Designing a minibinder for a class I SAM-dependent methyltransferase

The target is a class I SAM-dependent methyltransferase from Bacillales, and the sequence used may represent only one of its domains. The binding site is formed largely by loops, and the binder is a 65-residue miniprotein.

Target sequence: MYKFYIERETDLLVRPQKLLHIAPEKNLREWLKEYPNIAYTCGDLMPQDSEMERVDLTAMPYADATFDAVICSHVLEHVIEDHKAMGEIYRVLKPNGWSILQVPIALNFEEILEDPAVTSPQARKEHFGQDDHVRIYNRKGFVSRLEAAGFHVILFNLAEKYGVEEANLYGLSEKDMLYIGAKQIVPAP

Starting binder: MSEKEKFRLYQKYFREFKRAIKRAERGEIDREELRRELERLKKEAEKRGIEFDFSDFSDEIAGLL

Initially, binder helix 1 lies against target residues including Pro104, Phe109, Leu113, His133 and Ile136. A binder loop forms backbone hydrogen bonds with target Ile105, Leu107 and Asn108, and helix 3 reaches toward target His74 and Met1. All structures and binding effects described here are predicted by computation, not measured. Each round edits the incumbent, meaning the best binder so far, and is judged against it.

1. According to the model, R35F likely has no effect on binding. Arg35, in binder helix 2, only grazes target Gly171, whereas phenylalanine packs against it. A glycine offers the ring little surface to bury, which may explain why the starting design remains the incumbent.

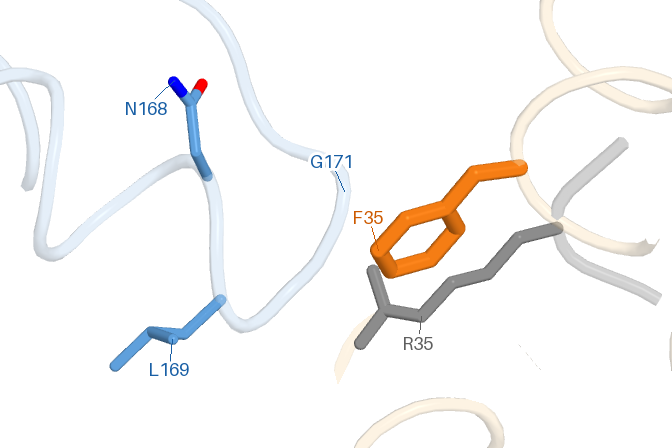
R35F beside target Asn168, Leu169 and Gly171, with the old side chain gray, the new one orange and target residues blue. Dashes in these pictures mark polar contacts in a single prediction; the discussion ignores those that don't recur across predictions.

2. Compared with the incumbent, the binder carrying F7D, Y10R and F14S shows a large loss of predicted affinity. The original helix 1 aromatics cover a broad target surface: Phe7 lies on Leu113 through Asp115 and His133 through Ile136, Tyr10 on Ile136, and Phe14 on Pro104 and His133. With charged or polar replacements, the model cannot place the binder reliably. The rings probably anchor it, although their individual shares are unresolved.

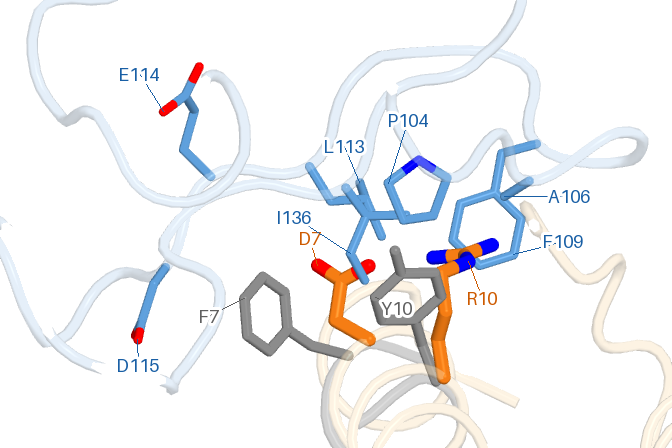
F7D and Y10R, laid onto the earlier pose, near target Pro104, Phe109, Leu113 and Ile136.

3. For modelled binding, S58A is neutral and is not kept. In binder helix 3, alanine preserves the serine's packing on target Leu172 and also meets target Met1, suggesting that the hydroxyl is dispensable.

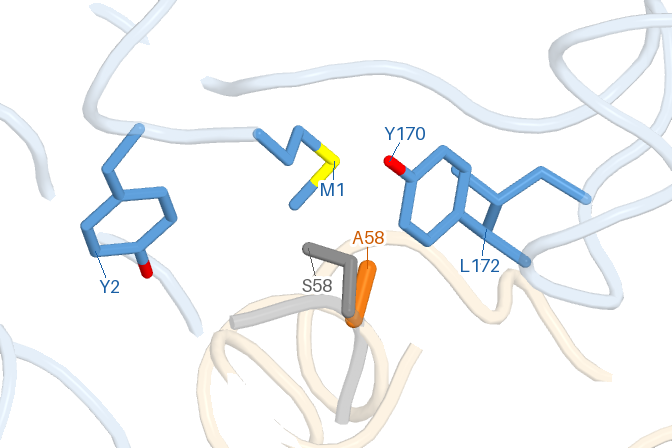
S58A with target Met1, Tyr2, Tyr170 and Leu172.

4. The predicted affinity conferred by Y10E, K18L and I50Y trails far behind that of the incumbent. Originally, binder Tyr10 rests on target Ile136, binder Ile50 in the loop rests on target Phe109, and Lys18 in helix 1 has no lasting partner. The variant finds no reliable pose. A carboxylate beside Ile136 could be costly, as could a bulkier residue beside Phe109, but neither is tested alone.

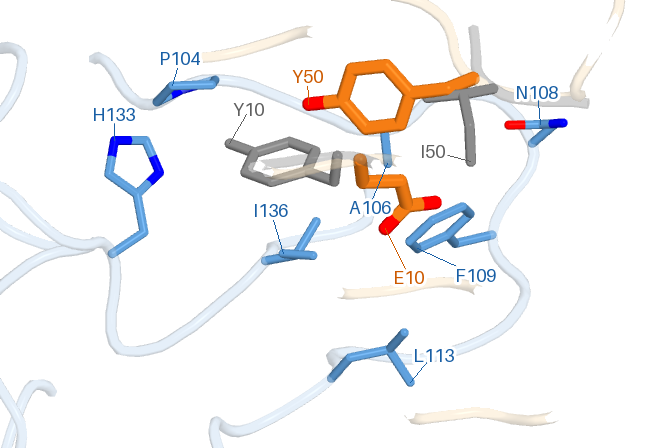
Y10E and I50Y, laid onto the earlier pose, near target Asn108, Phe109 and Ile136.

5. The sequence containing Y10F is predicted to bind much more tightly and becomes the incumbent. Tyrosine packs only on target Ile136, while phenylalanine also engages target Pro104, Ile105 and Ala106. Burying a hydroxyl without a partner is unfavorable, so its removal plausibly lets the ring settle into this nonpolar patch. Binder Phe54 now packs on Pro104 as well.

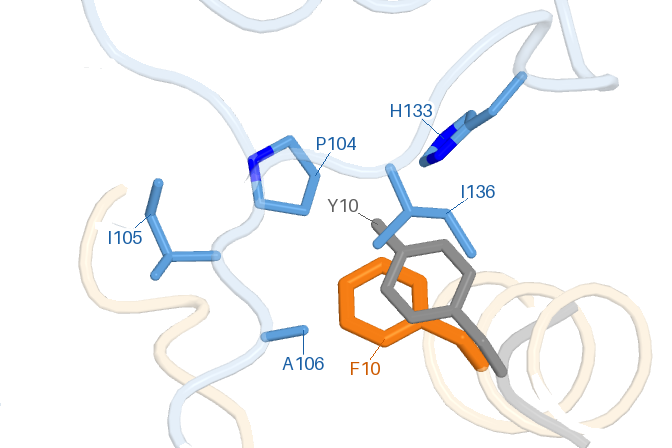
Y10F with target Pro104, Ile105, Ala106 and Ile136.

6. As a result of Q11E, predicted affinity is neither gained nor lost. Gln11, in binder helix 1, hydrogen-bonds to the backbone of target His133, and glutamate bonds to the histidine's side chain instead. Both pack against it. One polar contact apparently substitutes for another, and the incumbent stands.

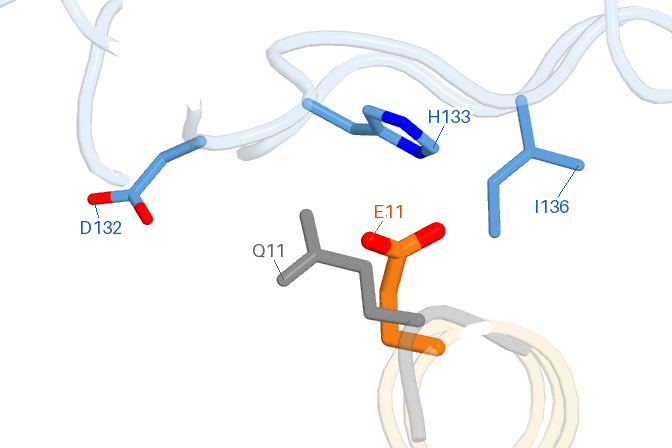
Q11E with target Asp132, His133 and Ile136.

7. The model indicates that D59S likely leaves binding unchanged. Asp59, in binder helix 3, hydrogen-bonds to the backbone of target Met1 and Tyr2, while serine retains only the packing on Tyr2. Those bonds may contribute little because water competes for them at a chain terminus. Asp59 stays.

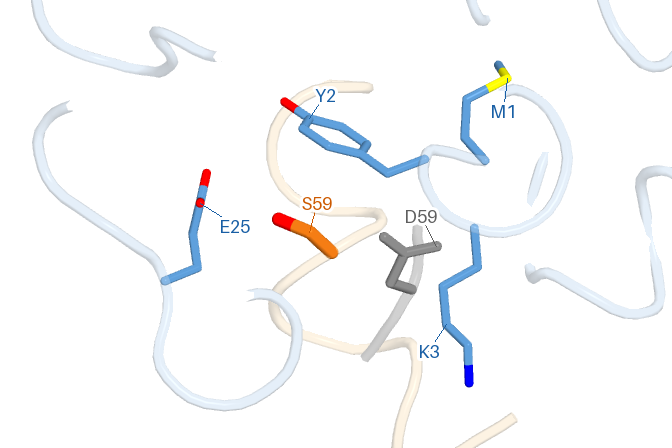
D59S with target Met1, Tyr2, Lys3 and Glu25.

8. Relative to the incumbent, the binder carrying F57E shows no change in computed affinity and is set aside. The helix 3 phenylalanine packs on target His74, whereas glutamate makes no persistent contact. A salt bridge appears between binder Glu46 and target Lys175, and another, between binder Lys18 and target Asp131, disappears. This particular ring seems dispensable.

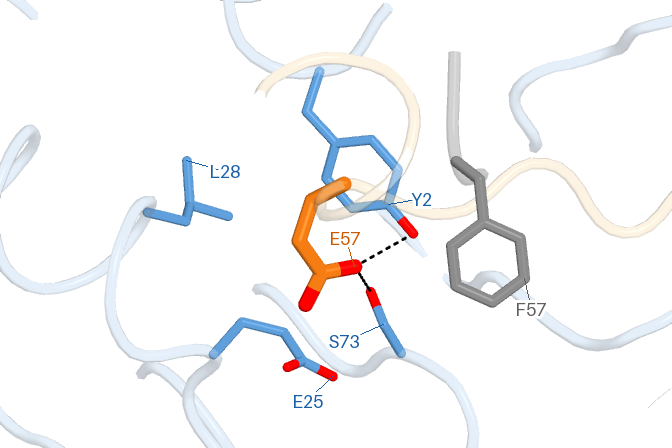
F57E, with the old binder laid onto the new pose, near target Tyr2, Glu25, Leu28 and Ser73.

9. K6L is predicted to be neutral for binding. Lys6, in binder helix 1, packs on target Phe109 and Leu113, but leucine reaches only Phe109. Lysine's long aliphatic stem may already supply what this surface needs, and it is retained.

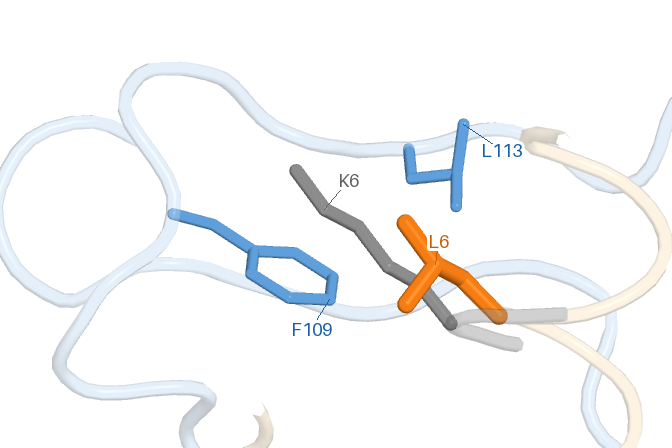
K6L with target Phe109 and Leu113.

10. With E25R, modelled affinity roughly equals that of the incumbent. Glu25, in binder helix 1, merely brushes target Asn27, and arginine has no consistent partner. Reversing a charge so far toward the periphery seems immaterial, and the edit is dropped.

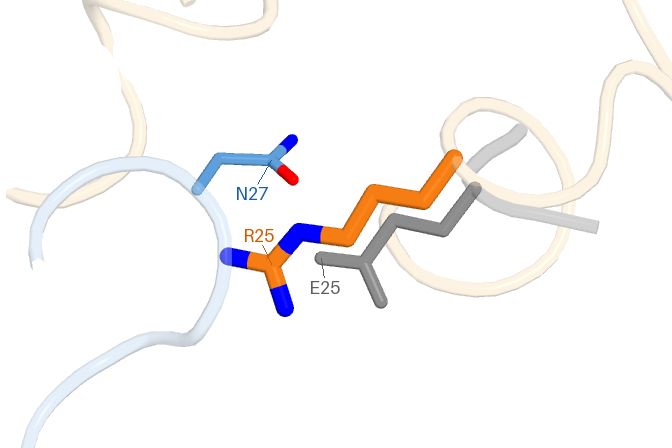
E25R near target Asn27.

11. The sequence containing D59E is expected to bind about as tightly as the incumbent, which stays. The longer side chain keeps the backbone bonds to target Met1 and Tyr2, adds a bond to target Lys3, and extends its packing to Lys3 and target Leu28. As in round 7, altering contacts here makes little difference.

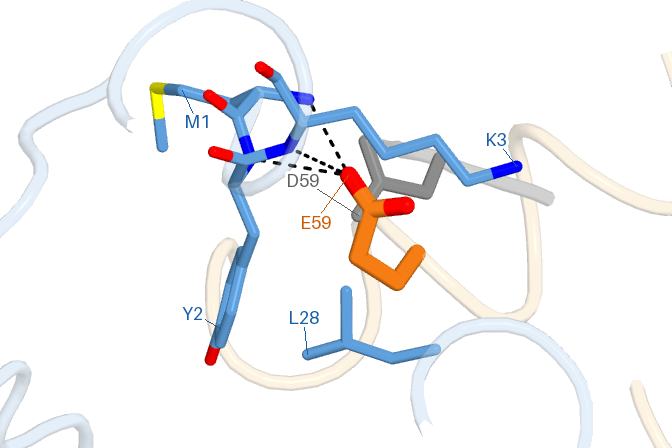
D59E with target Met1, Tyr2, Lys3 and Leu28.

12. With L65K, predicted affinity is lost, and the edit is rejected. The binder's terminal leucine has no stable target contact, and lysine only skims target Asn27, so local contacts do not explain the result. Binder Phe54 loses its packing on target Pro104, which hints at an indirect effect.

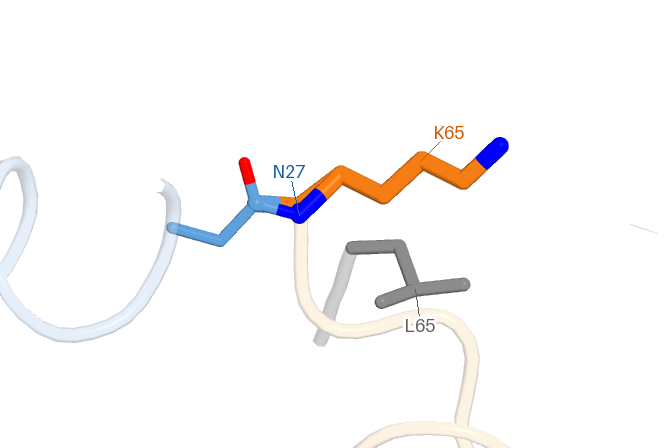
L65K near target Asn27.

13. By the model's account, E51N likely makes no difference to binding. Asparagine at this binder loop position gives up the salt bridge to target Lys175 but preserves the main-chain hydrogen bonds to target Leu107 and Asn108. The backbone probably matters more here than the charge. Glu51 remains.

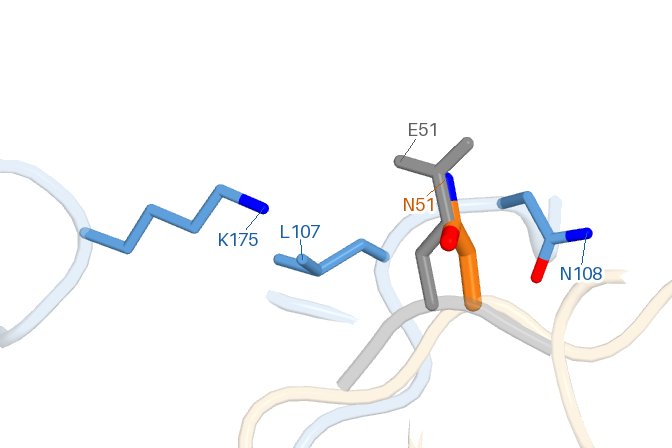
E51N with target Leu107, Asn108 and Lys175.

14. Compared with the incumbent, the binder carrying F7W, Q11E and G63V shows a gain in predicted affinity, and all three edits are carried forward. Trp7 covers much the same target surface as phenylalanine, adding Glu114 and leaving His133, to which binder Glu11 hydrogen-bonds. In helix 3, Val63 packs on target Asn27 where glycine had no regular contact. Since Q11E alone is neutral, the larger ring or the valine is the likelier cause, but neither is isolated.

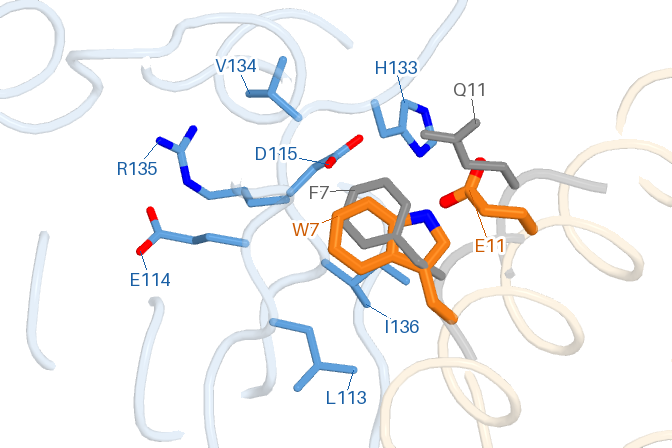
F7W and Q11E with target Leu113, Glu114, His133, Arg135 and Ile136.

15. For predicted binding, the combination of W7G, D53W and V63Y is strongly detrimental. Gly7 scarcely reaches the surface that tryptophan covers. In the binder loop, Trp53 keeps the backbone bond to target Ile105 and adds packing, but forfeits the aspartate's salt bridge to target Arg139. Tyr63 has only a glancing contact with target Asn27. Removing the ring at position 7 is a plausible cause, though any of these edits may contribute, and all are discarded.

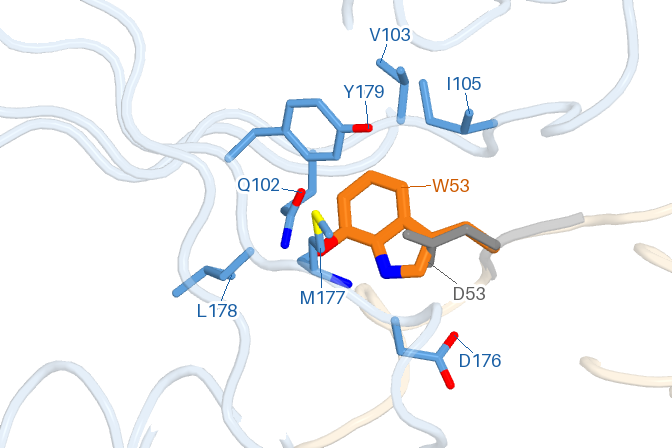
D53W with target Gln102, Ile105, Asp176 and Met177.

16. The computed affinity conferred by F54V falls below that of the incumbent. Phe54, in the binder loop, packs on target Pro104. Valine loses this contact and forms a main-chain hydrogen bond to target Asp176. Although hydrophobic, it is probably too short to replace a ring lying against proline.

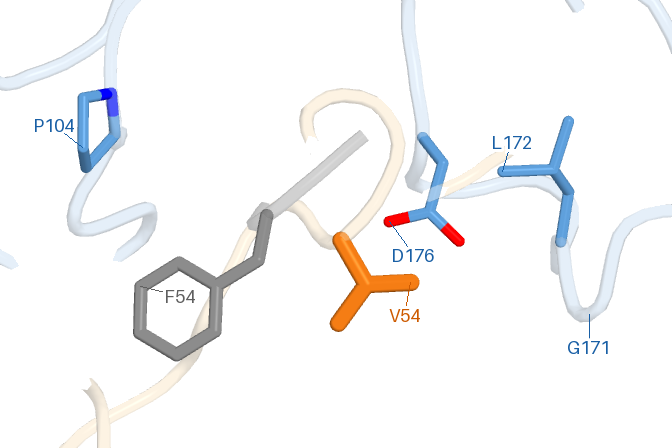
F54V with target Pro104, Gly171, Leu172 and Asp176.

17. The sequence containing F54N is predicted to bind more loosely. Asparagine makes the same exchange as valine, giving up target Pro104 for a main-chain bond to target Asp176. Since polar and nonpolar replacements both fall short, the size or aromatic face of Phe54 appears to matter, and it is kept.

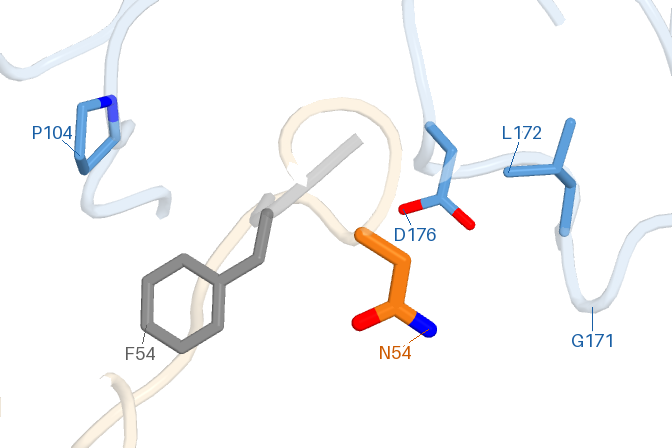
F54N with target Pro104, Gly171, Leu172 and Asp176.

18. As a result of D56V, predicted affinity is gained, and the variant becomes the incumbent. Asp56, in binder helix 3, hydrogen-bonds to target His74 but lies close to the like charge of target Glu77. Valine gives up the hydrogen bonding while still packing on target His74, Gln102, Val103 and Pro104. Relieving the repulsion and the cost of burying a carboxylate probably outweighs that loss. Binder Val63 no longer packs on target Asn27, suggesting that this contact is inessential.

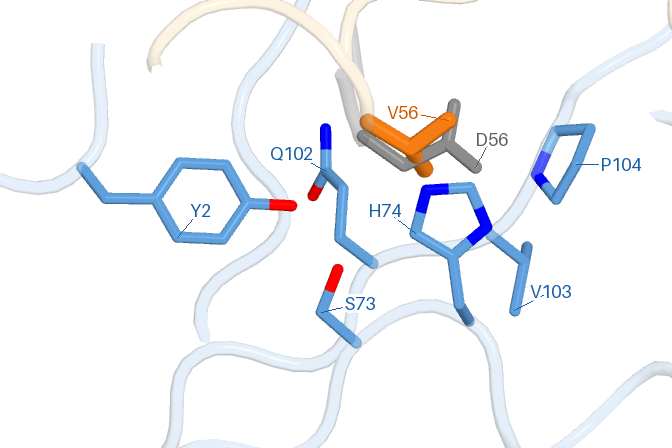
D56V with target His74, Gln102, Val103 and Pro104.

The best design overall carries F7W, Y10F, Q11E, D56V and G63V. It has a confidently modelled interface and is predicted to bind far better than the starting design.

Final binder: MSEKEKWRLFEKYFREFKRAIKRAERGEIDREELRRELERLKKEAEKRGIEFDFSVFSDEIAVLL

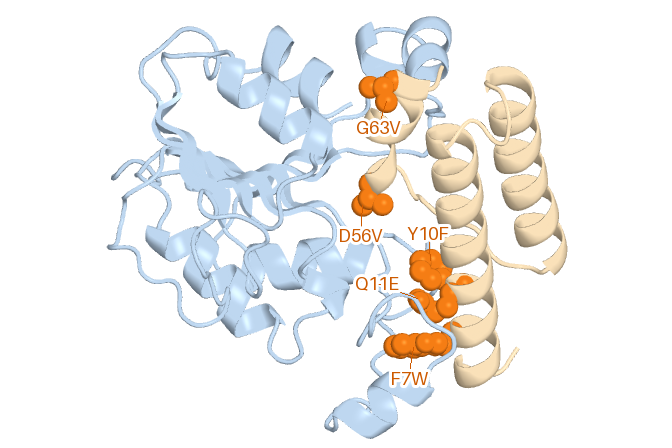
The final complex, with the target pale blue, the binder pale orange and side chains that differ from the start as orange spheres.

For this target, the predictions favor nonpolar packing around its Pro104 and Ile136. Binder position 10 is best served by phenylalanine, without tyrosine's hydroxyl. Position 54 prefers phenylalanine to smaller residues, and position 56 prefers valine to an acid near target Glu77. The evidence for a large aromatic at position 7 and for keeping Phe14 comes only from combined edits. Alongside this packing, binder positions 51 and 53 pair their backbones with target Leu107 and Ile105, and position 11 accepts either glutamine or glutamate against target His133.

Binder positions 6, 25, 35, 51, 57, 58 and 59 tolerate the replacements tried, and extra contacts with the target's N-terminus bring no predicted benefit. The predictions argue against stripping the aromatic face from helix 1, shrinking Phe54, returning an acid to position 56 or, for less clear reasons, replacing Leu65 with lysine.